# Mutating a minibinder against a DUF2023 domain-containing protein

Target sequence (DUF2023 domain-containing protein, possibly one domain of it): MQILLHHVYEYNKGLRSLVLHTMSSNERFKTEELLTRKGISYSLQYVNSNKINVFFGKEQCIKIIKSFGEKSLSNFTDEEDFILGVMLGYDRTQQCDRYIKRKGLDPKFIEKKQIS

Starting binder (72 residues): SQELLEELDRRYAPIFHEFYAVHDRLMEMLQDNPDLSDEERARVRERIRENKAAFQAVFRRFERELAEIRRQ

In silico complex, binder last:
């Protein structure tokens, strides 16, 4: 709960549009009640019996997250993963590089065939 | 031990998902029905507390089983 409250503080200061926080499943209900009381949009994702992911932030961001469907982060498509990274405020160039690698678009692998 | 962790998760996951679903429905009842009387709201909040207490009891059992697996 203490780390979650710090994230809520940063969000309220306008520093972030979307927050992702992993926590014990035991804290799910307290978290839902807190975010509901504060009027903050959220979505919860099952990780396993012991852990959940909490997404919270601007309503637009949460609507996008919910549109991906109920699935683990490991099952996000490359496009969904990219959108998430951008919404979380990660470095844009790093997210582009990550997407390029996941799609196999690195020109180094293509260039081997052209000179001979 | 990885097989034991996976079996523990398979056993508890549907139980926990049911507690989550009940909680979500009760929270939605409060949010979607602004015309509920104070007495009706109090009854829904009591059901929320009961569901949370039942979940916590099951979660403590889950934690003990998880700890036992990790000790081996």
């Amino acid at each position: 709960m203490q780390i979650l409250l710090h994230h809520v503080y940063e969000y309220n200061k306008g520093l972030r549009s979307l927050v992702l926080h992993t926590m014990s499943s035991n804290e799910r209900f307290k978290t839902e009640e807190l975010l509901t009381r504060k009027g903050i949009s959220y979505s919860l994702q099952y990780v396993n019996s012991n852990k959940i992911n909490v997404f919270f932030g601007k309503e637009q961001c949460i609507k996008i997250i919910k549109s991906f469907g109920e699935k683990s982060l490991s099952n996000f498509t490359d496009e969904e993963d990219f959108i998430l990274g951008v919404m979380l405020g990660y470095d844009r160039t790093q997210q582009c590089d990550r997407y390029i690698k996941r799609k196999g678009l690195d020109p180094k692998f293509i260039e081997k065939k052209q000179i001979s | 031990s990885q097989e034991l962790l996976e079996e523990l998760d398979r056993r508890y996951a549907p139980i926990f998902h049911e507690f989550y679903a009940v909680h979500d429905r009760l929270m939605e009842m409060l949010q979607d029905n602004p015309d509920l009387s104070d007495e009706e709201r109090a009854r829904v909040r009591e059901r929320i507390r009961e569901n949370k207490a039942a979940f916590q009891a099951v979660f403590r059992r889950f934690e003990r089983e998880l700890a036992e697996i990790r000790r081996q």

Two binder helices meet a target site made of a helical face (S25, N26, R28, F29, E32, E33, T36), strand residues (S24, Y46, N48) and a loop (S49, N50). Each design mutates the running best, initially the starting binder, and is compared with it. However plausible, all structures and binding effects here are predictions, not measurements.

## 1. L to Q at position 66

Binder L66, on helix 2, grazes target N50. With Q here, is predicted binding stronger or weaker?

Weaker. Q66 hydrogen-bonds to target N50 and binder Q56 to the backbone of target N26, but binder A13 loses its backbone hydrogen bond to target S49. Leucine may support the binder's own packing.

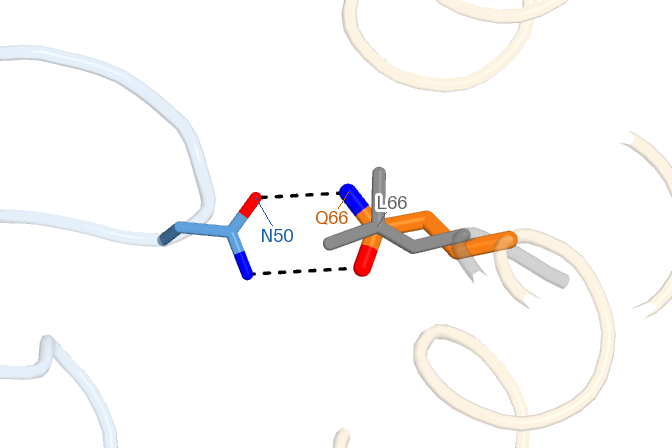
L to Q at 66 beside target N50, with the old side chain gray, the new one orange and target residues blue. The close-ups each come from a single predicted structure, whose polar contacts are dashed; only those that persist from model to model count as bonds in the text.

## 2. Y to Q at position 12

Binder Y12, on helix 1, just brushes target S49. Does Q weaken predicted binding?

Yes, it does. Q12 brushes the same serine, so the contacts leave the loss unexplained.

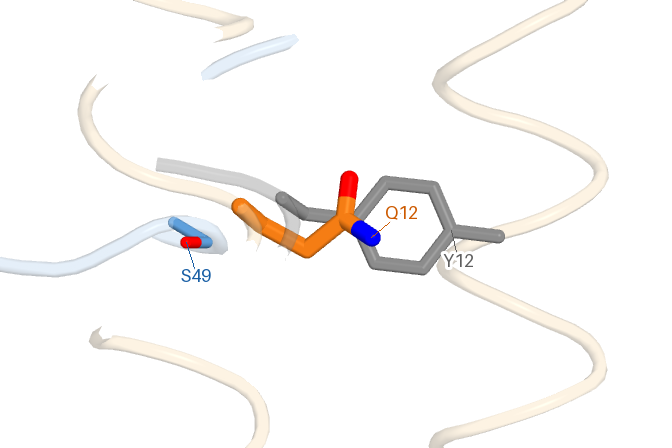
Y to Q at 12, with target S49.

## 3. F to W at position 59

Binder F59, on helix 2, rests against target S25 and N26. Assume it becomes W: is binding predicted to drop?

No, it is predicted to rise, and this becomes the running best. W59 keeps both partners and reaches target N50, while binder Q56 gains a hydrogen bond to target N26. The larger ring probably helps by spanning the target's helix and loop.

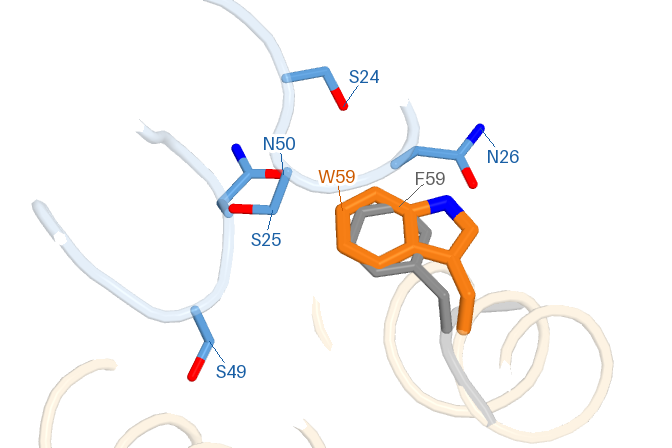
F to W at 59, with target S24, S25, N26, S49 and N50.

## 4. F to M at position 55

Binder F55, on helix 2, lies against target N26 and F29. True or false: M changes predicted binding very little.

False; it deteriorates sharply. The binder can no longer be placed reliably on the target. Methionine is hydrophobic too, but probably cannot replace a flat, rigid ring beside target F29.

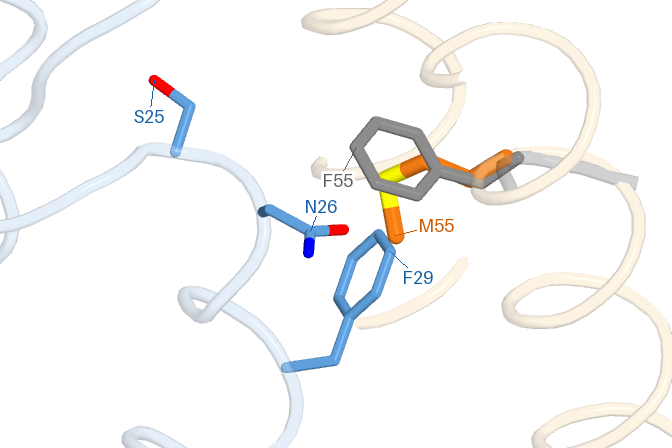
F to M at 55, overlaid on the earlier design's pose, with target S25, N26 and F29.

## 5. E to Q at position 63

Binder E63, on helix 2, has no lasting target contact. Is Q a predicted gain, loss or wash?

A gain, and Q63 joins W59 in the running best. It hydrogen-bonds to target N50. A neutral amide can both donate and accept hydrogen bonds, which likely suits asparagine better than a carboxylate does.

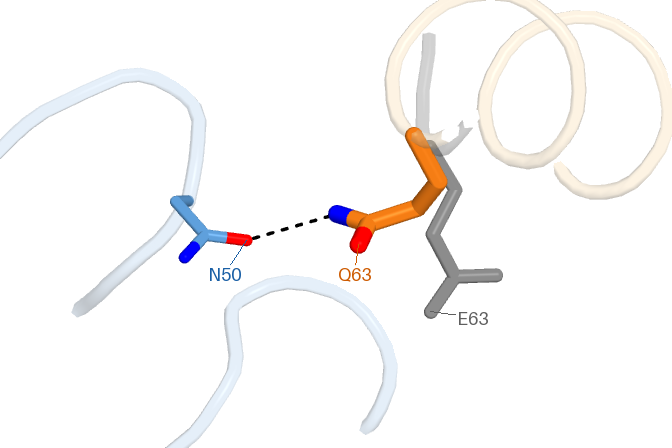
E to Q at 63, with target N50.

## 6. D to E at position 9, D to S at 24, Q to K at 31

On binder helix 1, D9 hydrogen-bonds to target Y46 and S49, including the serine's backbone. Binder D24 forms a salt bridge with target R28 but sits near the like-charged E32, and binder Q31 grazes target T36. Is the triple mutant's predicted binding stronger or weaker?

Neither; it is about equal, and the mutations are not kept. Binder E9 preserves the hydrogen bonds and packs against target N48, binder S24 hydrogen-bonds to target E32, and binder K31 finds no steady partner. The effects may be small or may cancel.

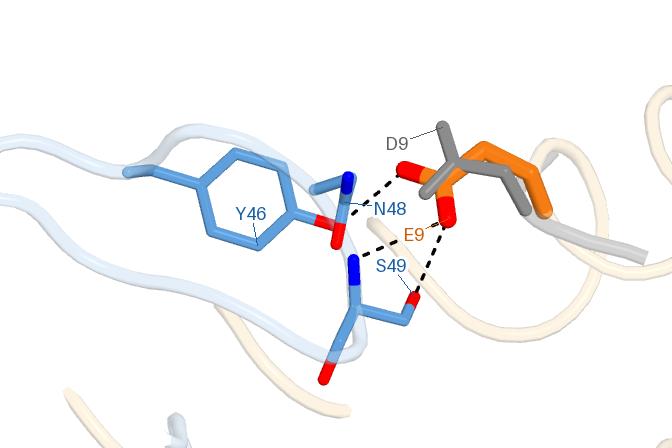
D to E at 9, with target Y46, N48 and S49.

## 7. Y to Q at position 12, with W59 and Q63

Binder Y12 still only skims target S49. In this background, does Q weaken predicted binding?

Yes, greatly. Q12 skims the serine too, but binder H23 loses a hydrogen bond to target E33. Both losses at this position hint that tyrosine helps hold the binder in shape.

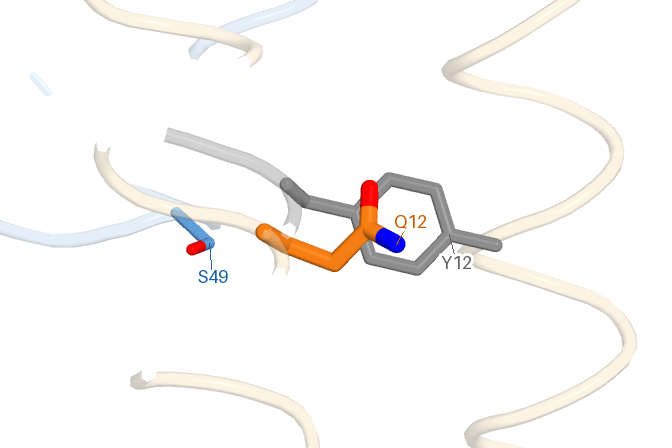
Y to Q at 12, with target S49.

## 8. F to V at position 16

Binder F16, on helix 1, leans on target S49. If it becomes V, is binding predicted to drop?

Yes, steeply. V16 hardly reaches target Y46 and S49. Binder Y20 gains a hydrogen bond to target S25 and contact with I52, but binder H23 loses packing against target E32 and its bond to E33, and binder M27 loses contact with E33. Removing the ring probably lets the helix settle differently.

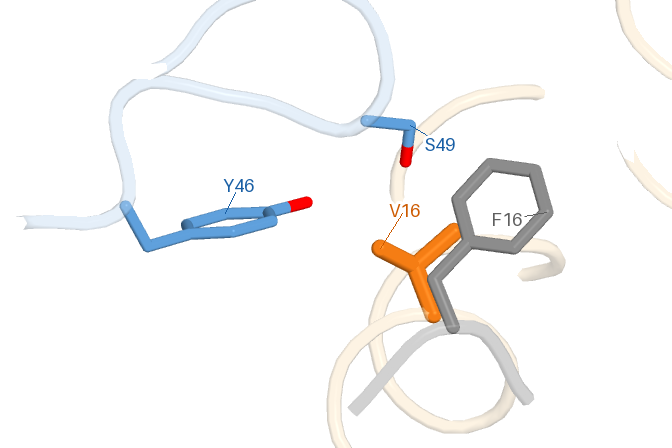
F to V at 16, with target Y46 and S49.

## 9. L to Q at position 66, with W59 and Q63

Binder L66 remains in marginal contact with target N50. True or false: Q here changes predicted binding very little.

False; it falls a long way. Q66 only grazes N50 this time, and binder H23 loses its hydrogen bonds to target E32 and E33. Such distant changes again suggest a structural role for leucine.

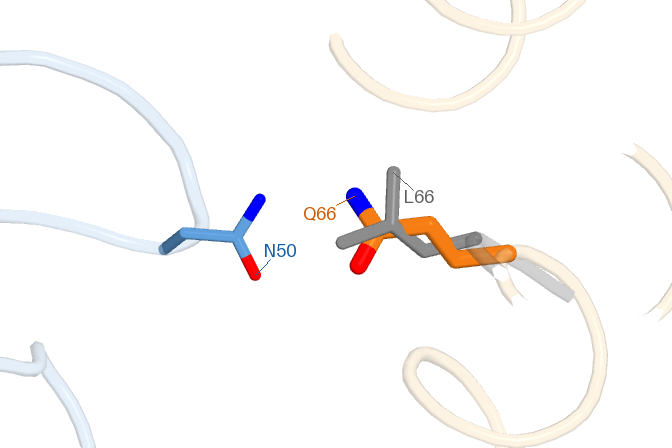
L to Q at 66, with target N50.

## 10. A to E at position 13

Binder A13, on helix 1, hydrogen-bonds through its backbone to target S49. Is E a predicted gain, loss or wash?

A loss. E13 packs against target Y46, but the backbone bond is gone. A long, charged side chain may prevent the close approach that alanine allows.

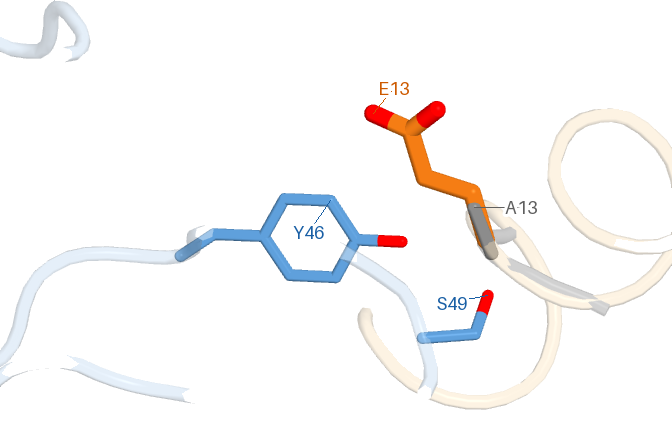
A to E at 13, with target Y46 and S49.

## 11. Y to F at position 20

Binder Y20, on helix 1, sits against target R28 and F29. With F, is predicted binding stronger or weaker?

Neither, so tyrosine stays. F20 keeps both contacts and adds target Y46. Binder D9 trades its hydrogen bond with target Y46 for one from its own backbone to S49, and binder H23 lets go of target E32. The hydroxyl appears dispensable.

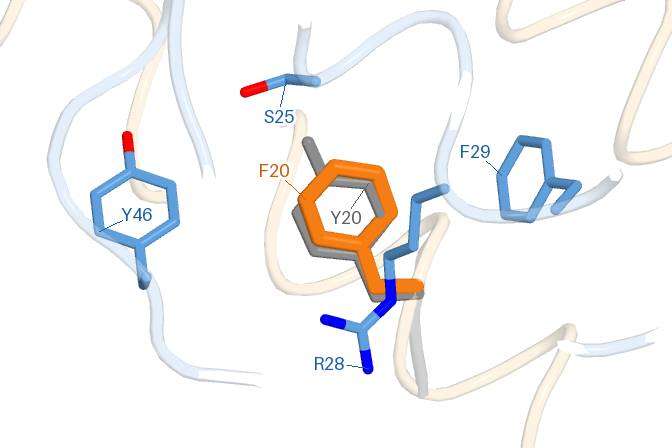
Y to F at 20, with target S25, R28, F29 and Y46.

## 12. I to V at position 48, F to E at 55, Q to L at 63

On binder helix 2, I48 brushes target E33, F55 lies against target N26 and F29, and Q63 hydrogen-bonds to target N50. Do these mutations weaken predicted binding?

Yes, severely, and no dependable pose emerges. Putting a charge beside target F29 is a likely cause, since M at 55 also unsettles the complex, but the three effects cannot be separated.

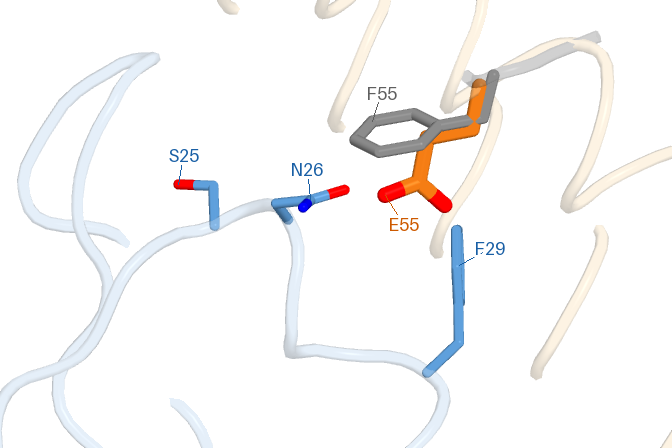
F to E at 55, overlaid on the earlier design's pose, with target S25, N26 and F29.

## 13. H to K at position 17

Binder H17, on helix 1, rests on target Y46. Suppose it becomes K: is binding predicted to drop?

No, it is predicted to stay level, and the running best is unchanged. K17 also rests on Y46, its long carbon chain presumably standing in for the histidine ring.

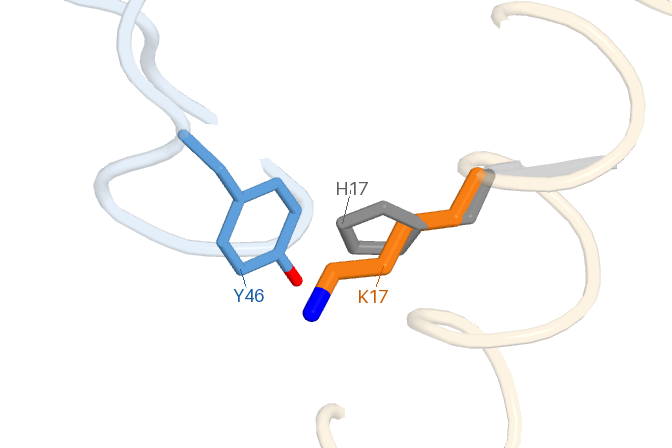
H to K at 17, with target Y46.

## 14. R to N at position 70

Binder R70, near the end of helix 2, grazes target N50. True or false: N changes predicted binding very little.

True, and arginine stays. N70 has no persistent target contact, so the original touch probably contributes little.

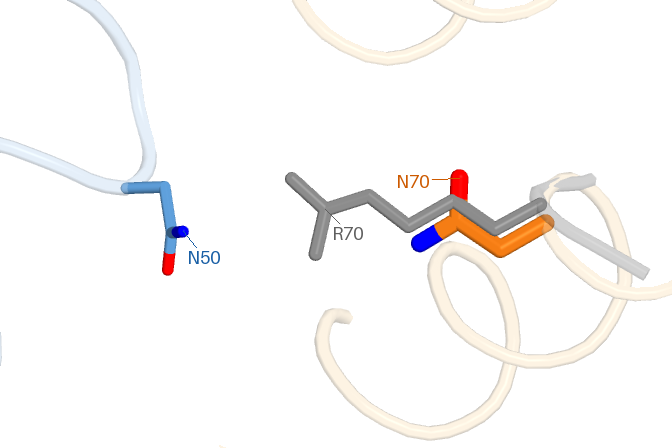
R to N at 70, with target N50.

## 15. H to V at position 17

The running best still has H17 against target Y46. Is V a predicted gain, loss or wash?

A loss. V17 makes no steady target contact, and binder H23 loses its hydrogen bond and packing with target E32. Valine seems too short to reach the tyrosine as histidine and lysine do.

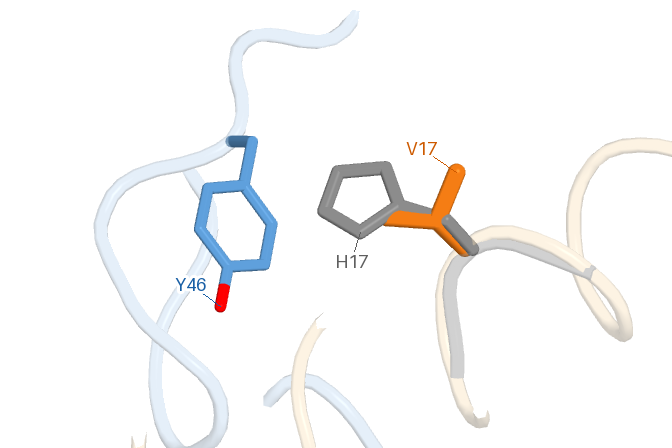
H to V at 17, with target Y46.

## 16. H to K at position 17, D to S at 24, M to L at 27

On binder helix 1, H17 contacts target Y46, D24 pairs with target R28 close to E32, and M27 lies against target E33 and T36. With all three mutations, is predicted binding stronger or weaker?

Stronger, and all three enter the running best. Binder K17 keeps target Y46, binder S24 hydrogen-bonds to target E32, and binder L27 packs against target E32 and E33. Binder D9 also gains contact with target N48.

Serine gives up the salt bridge but may relieve repulsion, and leucine may fit more snugly. Still, no single mutation earns the credit: K17 alone and the earlier combination containing S24 both come out level, and L27 is untested alone.

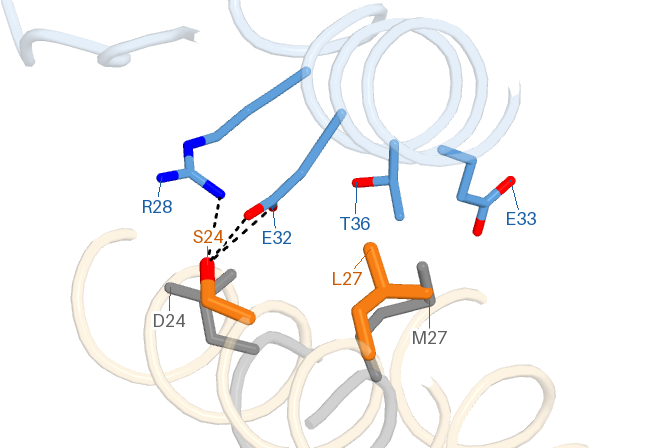
M to L at 27 and D to S at 24, with target R28, E32, E33 and T36.

## 17. D to E at position 9

Binder D9 hydrogen-bonds to target Y46 and S49 and packs against N48. Does E weaken predicted binding?

No, it is about the same, and aspartate stays. E9 makes the same contacts, so either length of acid seems to fit.

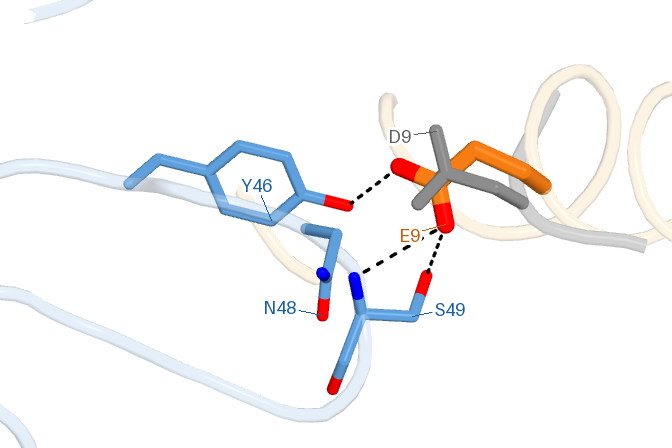
D to E at 9, with target Y46, N48 and S49.

## What does this target want from a binder?

Design 16 is the overall best, with a confidently modelled interface and far stronger predicted binding than the start. It carries K17, S24, L27, W59 and Q63.

Final binder: SQELLEELDRRYAPIFKEFYAVHSRLLEMLQDNPDLSDEERARVRERIRENKAAFQAVWRRFQRELAEIRRQ

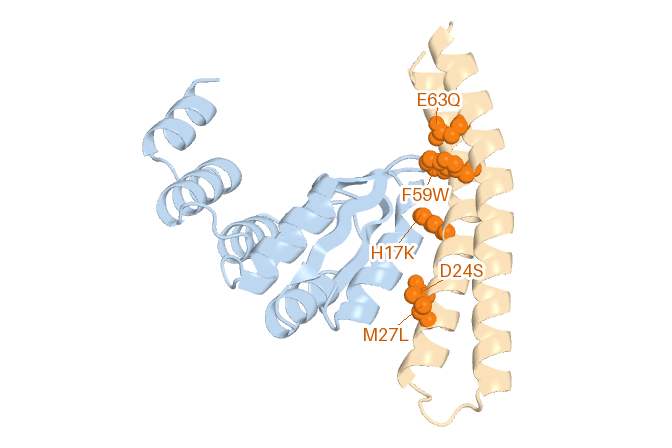
The whole final complex, with the target pale blue, the binder pale orange and side chains that differ from the start as orange spheres.

The predictions favor an aromatic center on the binder: F55 against target N26 and F29, W59 spanning target S25, N26 and N50, F16 against target S49, and Y or F at 20 beside target R28 and F29. Binder F62, never varied, also covers the target's loop.

Around that center, they favor a neutral amide at binder position 63 for target N50, an acid at 9 for target Y46 and S49, a small residue at 13, and H or K at 17 to reach target Y46. Near target E32 and E33, they favor binder S24 and L27 as introduced together with K17. Binder H23 hydrogen-bonds to these glutamates and binder K52 forms a salt bridge with E33, though neither is tested by mutation.

The predictions disfavor losing the rings at binder positions 16 and 55, glutamate at 13 and valine at 17. They also disfavor glutamine in place of binder Y12 or L66, residues that appear to matter despite scarcely meeting the target.